Client: What is the starting design, and how does it sit on the target?

Consultant: The target is a Mrr-like N-terminal domain-containing restriction system protein from Symmachiella: MPTTPLERMKVDLCSQIEEMIAELSNAENSVKQGDFNVSAEILESVSQRINAAAQAARNSGEEAHQTTWIHFKRPILEVLVREGGSARNWQVFQYLEDHLRLTAGDKQQHVDETRETEWQHECRIAGKTMREEPLNYLEPITVPGVWTITEAGREHLEELRRADGLAMQ

The starting design is a 73-residue minibinder: MLEALARQIRDPNISRREFRRLKREFYRLMLRTMALAERLPGPSPEIRRAARELREVNELVREKEREFRREDR

A model of the two together, with the target as the first chain:
């Protein structure tokens, strides 16, 4: 029985998670020998979360109920490139609403704000995070309501597109 | 685990050398975790928690960096 492309992608991703866990374990051993116990604790905590994510991916169906700021990153970069490098908030949100499969959970009203949905809140978190180190994929805001991609953001989008090509092979 | 990291980042006695090393390792982990999250089939609760925690720790790192810069001026 041929494996569907999505099922193949899940298997490949689990393998990559296992390789990253092995690399993190090796880094932990090196750090512990060099008096970097705090770094080892951080690596261990992230490794545990990666293992849990890998197990959840193997156990879950294909649906996610809420989109994270990480998952908004790429479509934000794509709309900014499409618009010539800059776009207003409403252009970004319109593109996301038109091109993403937003879930019922994404569309719920955010608990702390009466004007925002959950996905709009996460989208603003994605923007803030991308304007900060270490990412710097977006320019600091100089004109209110305008998002501007950096060269680093463009390079990152190209990297993601190359990864898509490898995963489809 | 992140509480222990946050306590160390907030420690006024942490050396600049130790902070820079901690920051470097954290940034490496953050970027690798982000790459992994993007390749999973969807944002599970574990990935959502990880995304929140990465952002929270990064904000602490950036605040500590600003503190060092103010002291140098």
């Amino acid at each position: 029985m041929p494996t569907t492309p999505l099922e193949r992608m899940k298997v490949d991703l689990c393998s990559q998670i296992e390789e990253m866990i092995a690399e993190l374990s090796n880094a932990e051993n090196s750090v512990k020998q060099g008096d970097f116990n705090v770094s080892a604790e951080i690596l261990e905590s992230v490794s545990q979360r990666i293992n849990a994510a890998a197990q959840a991916a193997r156990n879950s169906g294909e649906e996610a109920h809420q989109t994270t700021w990480i998952h908004f990153k790429r479509p934000i970069l794509e709309v900014l490139v499409r618009e010539g490098g800059s776009a207003r908030n409403w252009q970004v949100f319109q593109y996301l609403e038109d091109h993403l499969r937003l879930t019922a959970g994404d569309k719920q009203q955010h608990v702390d704000e009466t004007r925002e949905t959950e996905w709009q809140h996460e989208c603003r978190i994605a923007g803030k995070t991308m304007r900060e180190e270490p990412l710097n994929y977006l320019e600091p805001i100089t004109v209110p309501g305008v998002w501007t991609i950096t060269e680093a953001g463009r390079e990152h989008l190209e990297e993601l597109r190359r990864a898509d090509g490898l995963a489809m092979q | 685990m992140l509480e222990a990291l946050a306590r160390q980042i907030r420690d006024p006695n942490i050396s600049r050398r130790e902070f820079r090393r901690l920051k470097r390792e954290f940034y490496r982990l953050m970027l690798r975790t982000m790459a992994l999250a993007e390749r999973l089939p969807g944002p599970s609760p574990e990935i959502r928690r990880a995304a929140r925690e990465l952002r929270e720790v990064n904000e602490l790192v950036r605040e500590k960096e600003r503190e060092f810069r103010r002291e140098d001026r």

All structures and binding effects here are computed, not measured, and may be mistaken. The binder's second and third helices do most of the touching, covering the target's Trp69 and Ile70 and its loop from Glu132 to Leu135. Each trial edits the best binder so far, the parent sequence.

Client: What does arginine in place of Leu29 do?

Consultant: That variant is expected to be a much weaker binder. Leu29, on the second helix, nestles against the target's Leu24, Ile42, Leu43 and Val46. With arginine no reliable binding arrangement emerges, probably because a charge suits that greasy patch poorly.

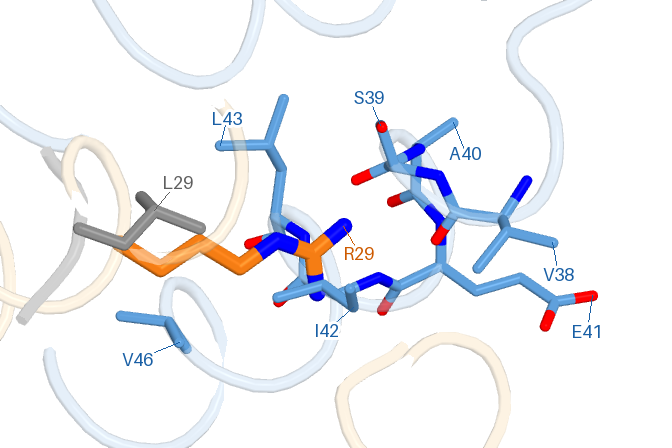
Arginine (orange) in place of Leu29 (gray), overlaid on the parent's pose near the target's Ile42, Leu43 and Val46 (blue). Here and below, any dashes link polar atoms that lie close in one sampled model; the discussion ignores those that don't recur across predictions.

Client: And proline in place of Gly42?

Consultant: It is expected to be a stronger binder, and becomes the parent sequence. This loop position goes from grazing the target's Ala64 to grazing its Glu62. The binder shifts, its Thr33 gaining the target's Val46 and its Leu36 losing the target's Ile17. Proline may help by stiffening the loop.

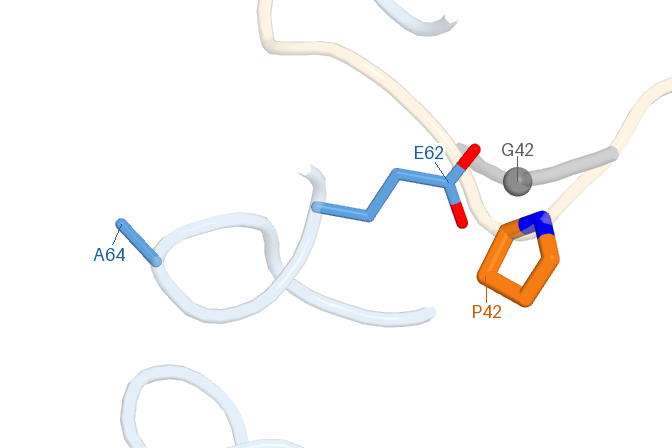
Proline in place of Gly42, near the target's Glu62 and Ala64.

Client: Alanine in place of Tyr27?

Consultant: A much weaker binder is expected. The tyrosine, on the second helix, lies against the target's Glu133 and Pro134, and without it the binder has no dependable placement. Aromatic rings stack well on proline, which a methyl group presumably cannot imitate.

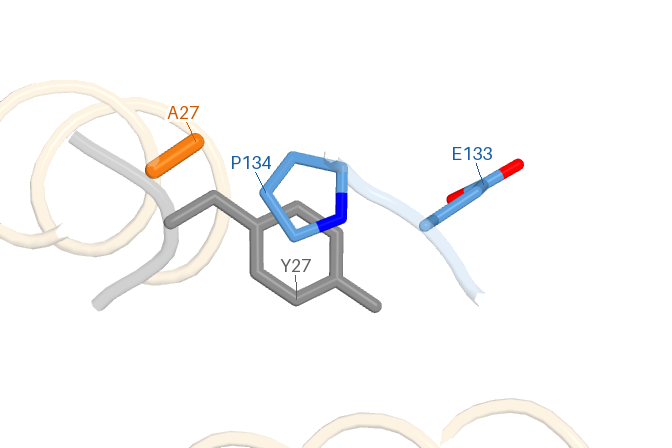
Alanine in place of Tyr27, by the target's Glu133 and Pro134.

Client: What about alanine in place of Glu25?

Consultant: Expect a weaker binder. Neither residue at this second-helix position holds a steady target contact, so the effect looks indirect. The binder moves, its Leu29 leaving the target's Ile42 and its Thr33 leaving the target's Val46.

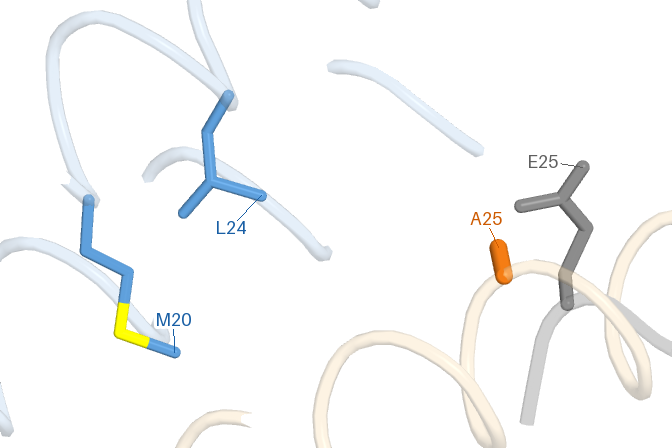
Alanine in place of Glu25, with the target's Met20 and Leu24.

Client: Leucine in place of Ala6?

Consultant: This is expected to be a weaker binder. Both side chains, on the first helix, lack lasting contact with the target. The pose changes, but the contacts don't explain the loss.

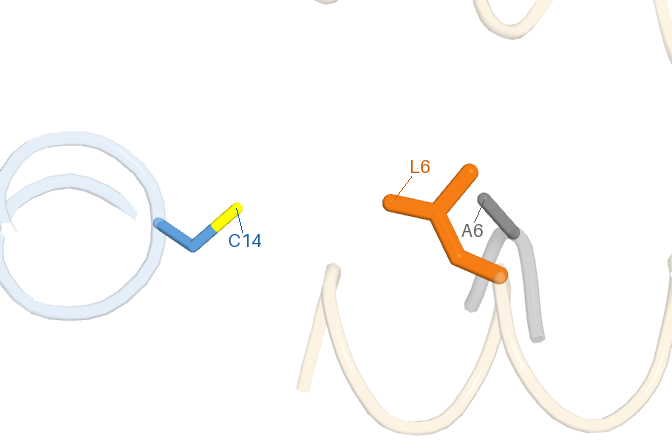
Leucine in place of Ala6, the old binder overlaid on the new pose, with the target's Cys14.

Client: How does leucine in place of Phe26 fare?

Consultant: It is expected to be a far weaker binder. Phe26, on the second helix, has no steady partner on the target, yet the variant cannot be placed with confidence. Perhaps the ring supports the binder's own fold.

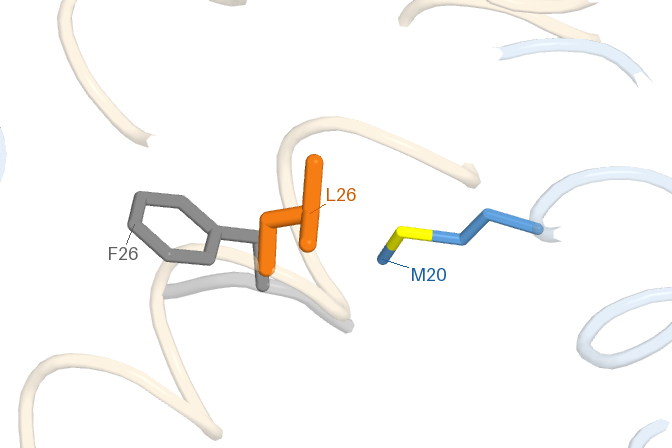
Leucine in place of Phe26, overlaid on the parent's pose near the target's Met20.

Client: Valine in place of Glu46?

Consultant: The expectation is a much weaker binder. Glu46, early in the third helix, only brushes the target's Ala53, but valine leaves the docking uncertain. Negative charge often stabilizes the start of a helix, so losing it may be the cost.

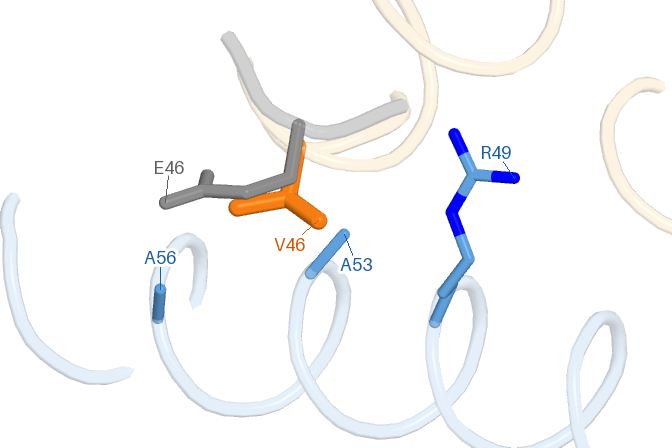
Valine in place of Glu46, overlaid on the parent's pose near the target's Arg49, Ala53 and Ala56.

Client: And isoleucine in place of Leu54?

Consultant: That is expected to be a stronger binder, so the parent sequence now carries Pro42 and Ile54. Leucine, on the third helix, has no steady target contact, while isoleucine lightly meets the target's Trp69. As the binder resettles, its Met30 trades the target's Trp69 for Leu135, and its Thr33 loses the target's Val46. The different branching may fit better beside the tryptophan.

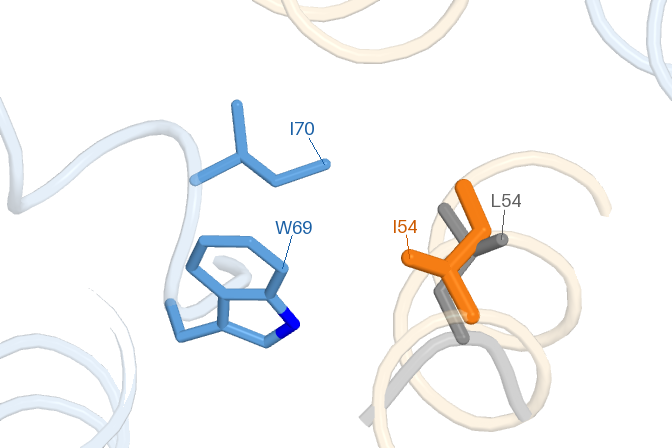
Isoleucine in place of Leu54, by the target's Trp69 and Ile70.

Client: Histidine in place of Pro45?

Consultant: A far weaker binder is expected. Pro45 makes no lasting target contact, yet histidine yields no trustworthy pose. Proline may be setting the geometry where the third helix begins.

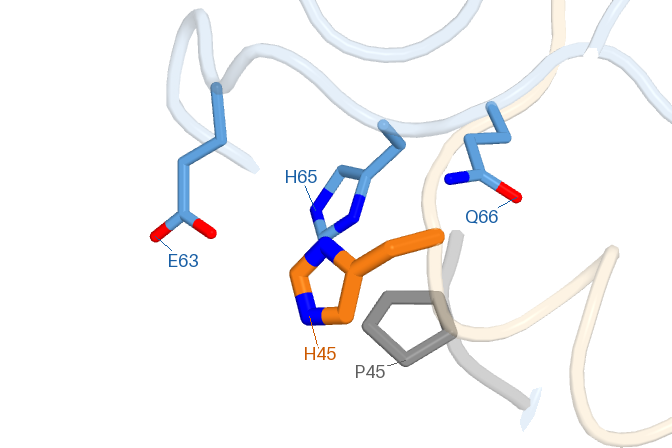
Histidine in place of Pro45, overlaid on the parent's pose near the target's Glu63, His65 and Gln66.

Client: What about lysine in place of Glu46?

Consultant: It is expected to be a much weaker binder. Glu46 now rests against the target's Ala52 and Ala53, and lysine gives no convincing complex. Valine and lysine both remove the negative charge, which suggests it matters, whether for the helix or for the target's nearby Arg49.

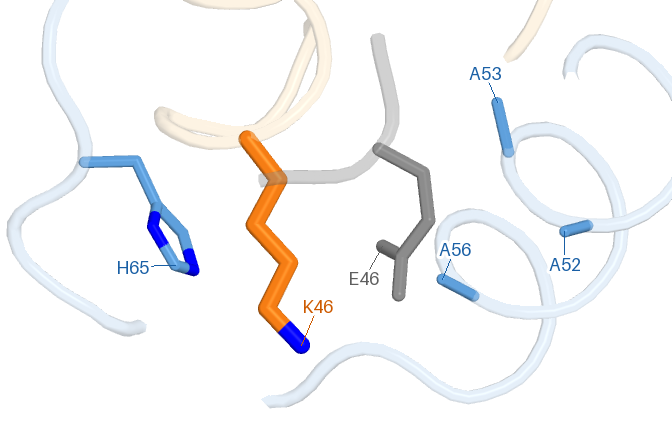
Lysine in place of Glu46, overlaid on the parent's pose near the target's Ala52 and Ala53.

Client: Tyrosine in place of Arg62?

Consultant: Expect a weaker binder. Arg62, on the third helix, forms a salt bridge with the target's Glu133. In a shifted pose, tyrosine leans on the target's Glu132 and hydrogen-bonds to it and to the Glu133 backbone. Those bonds apparently cannot replace a positive charge beside this acidic loop.

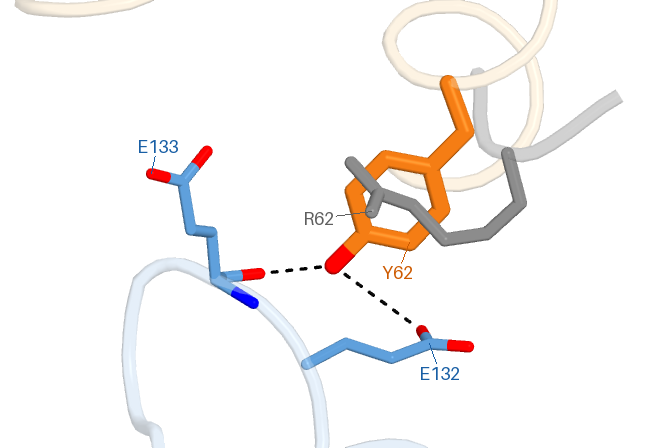
Tyrosine in place of Arg62, by the target's Glu132 and Glu133.

Client: Phenylalanine in place of Ile47?

Consultant: That is expected to be a far weaker binder. Ile47, on the third helix, fits against the target's Ala53. With phenylalanine the binder finds no reliable seat, possibly because the ring is too bulky.

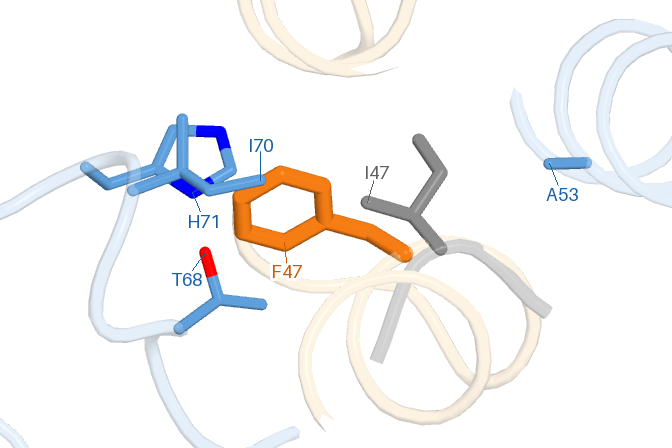
Phenylalanine in place of Ile47, overlaid on the parent's pose near the target's Ala53, Thr68 and Ile70.

Client: How about alanine in place of Gln8?

Consultant: A weaker binder is expected. Gln8, on the first helix, sits against the target's Val38, which alanine scarcely reaches. The binder's Leu36 gains the target's Met20, and its Asn58 and Arg62 gain contacts with the target's Glu133, but seemingly not enough to compensate.

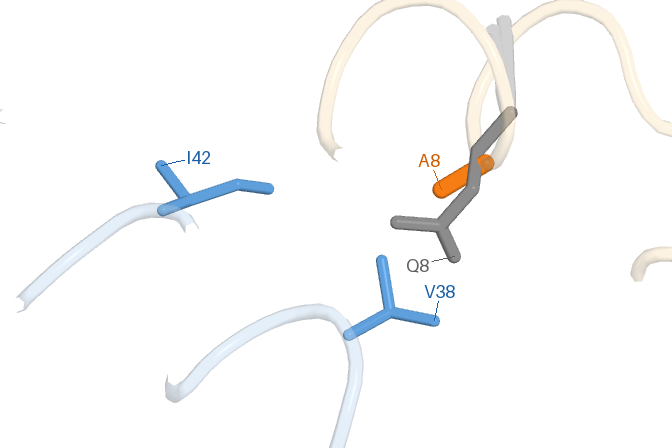
Alanine in place of Gln8, by the target's Val38 and Ile42.

Client: Isoleucine in place of Leu36?

Consultant: It is expected to be about as strong a binder, and the parent sequence stays. The pose shifts, and this second-helix position keeps the target's Ile50 while swapping its Ile17 for Leu24. One hydrophobic contact seems to substitute for another.

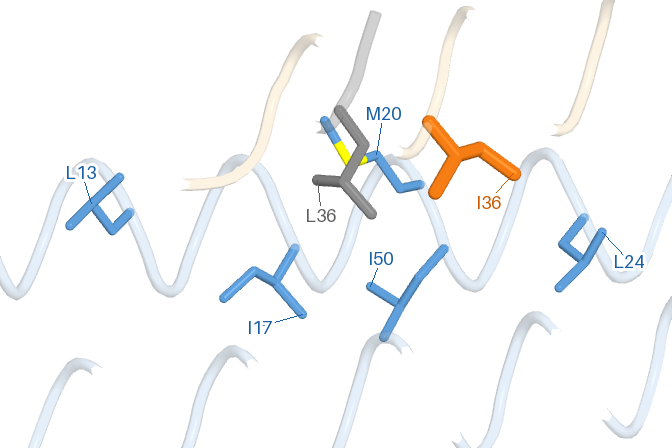
Isoleucine in place of Leu36, among the target's Ile17, Leu24 and Ile50.

Client: Leucine in place of Asn58?

Consultant: This one is expected to be a stronger binder, and Leu58 joins Pro42 and Ile54 in the parent sequence. Asparagine, on the third helix, skims the target's Glu132, Glu133 and Pro134. Leucine does likewise and also grazes the target's Thr129 as the pose adjusts. Such light contacts explain little, though leucine favors helices more and is easier to bury.

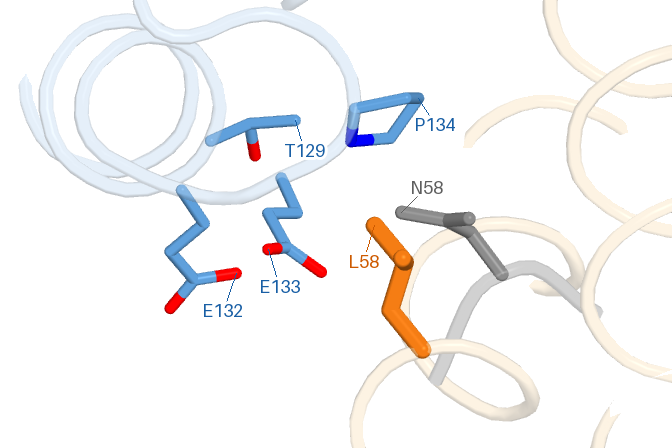
Leucine in place of Asn58, near the target's Thr129, Glu132, Glu133 and Pro134.

Client: What does leucine in place of Ala6 do in this parent sequence?

Consultant: Here it is expected to be a much weaker binder. Again neither residue steadily touches the target, but the binder moves and its Pro43 loses the target's His65. The extra bulk might disturb how the binder's helices fit together.

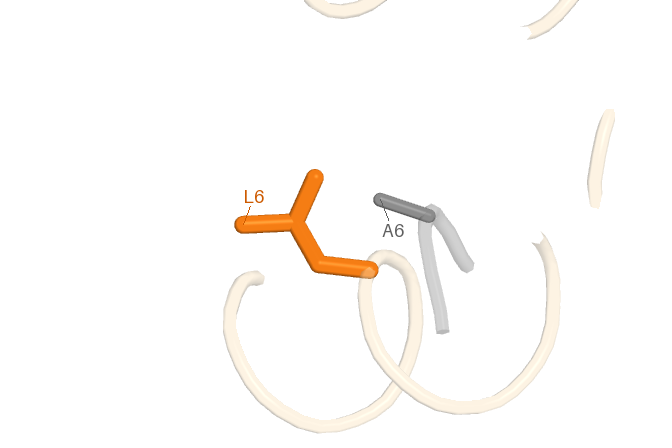
Leucine in place of Ala6, with no target residue close enough to draw.

Client: And alanine in place of Tyr27 here?

Consultant: Once more, expect a far weaker binder. The tyrosine still covers the target's Glu133 and Pro134, and removing it again leaves the placement unresolved.

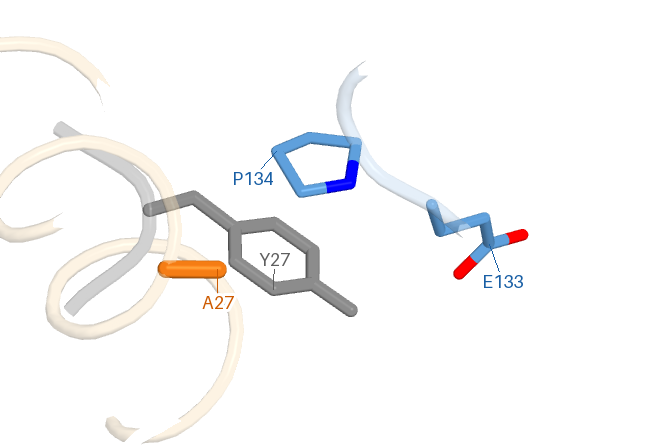
Alanine in place of Tyr27, overlaid on the parent's pose near the target's Glu133 and Pro134.

Client: Histidine in place of Met34?

Consultant: It is expected to be a much weaker binder. Met34, on the second helix, tucks among the target's Trp69, Ile70, Lys73 and Leu135. Histidine gives no credible pose, probably because a rigid, polar ring cannot mold to that largely hydrophobic pocket.

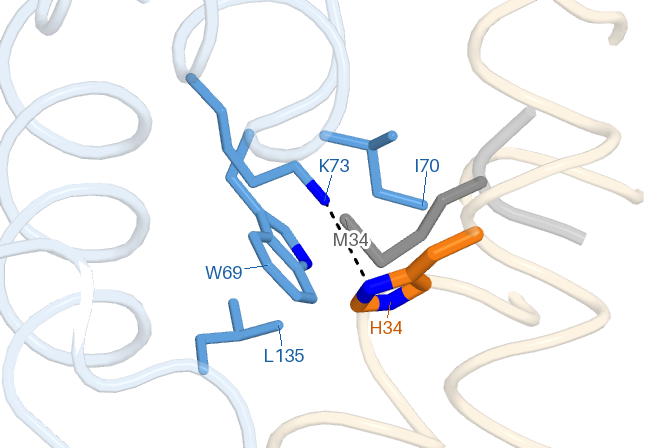
Histidine in place of Met34, overlaid on the parent's pose near the target's Trp69, Ile70, Lys73 and Leu135.

Client: Which design comes out best overall?

Consultant: The one carrying Pro42, Ile54 and Leu58. It is expected to be a far stronger binder than the start, with a confidently predicted interface: MLEALARQIRDPNISRREFRRLKREFYRLMLRTMALAERLPPPSPEIRRAAREIREVLELVREKEREFRREDR

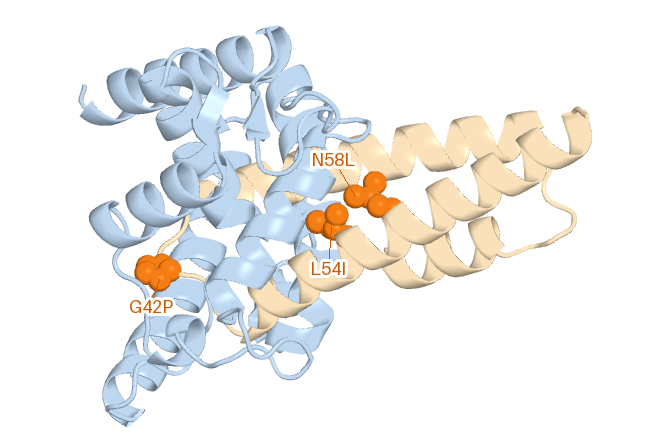
The final complex, target pale blue and binder pale orange, with side chains that differ from the start as orange spheres.

Client: So what does this target want from a binder?

Consultant: The predictions favor hydrophobic cover for the target's Trp69, Ile70, Pro134 and Leu135. The binder supplies it with flexible Met34, aromatic Tyr27, Met30 and Ile54, while its small Ala37 and Ala51 make backbone hydrogen bonds to the target's His71 and Trp69. Around that, the binder's Glu38, Arg55 and Glu59 pair with the target's Lys73, Glu132 and Lys128 respectively, and its Arg62 suits the acidic loop.

Within the binder, the predictions also favor proline at 42 and 45, leucine at 58, and keeping Gln8, Glu25, Phe26 and Glu46, while position 36 takes leucine or isoleucine. They argue against arginine at 29, histidine at 34, alanine at 27, and extra bulk at 6 or 47.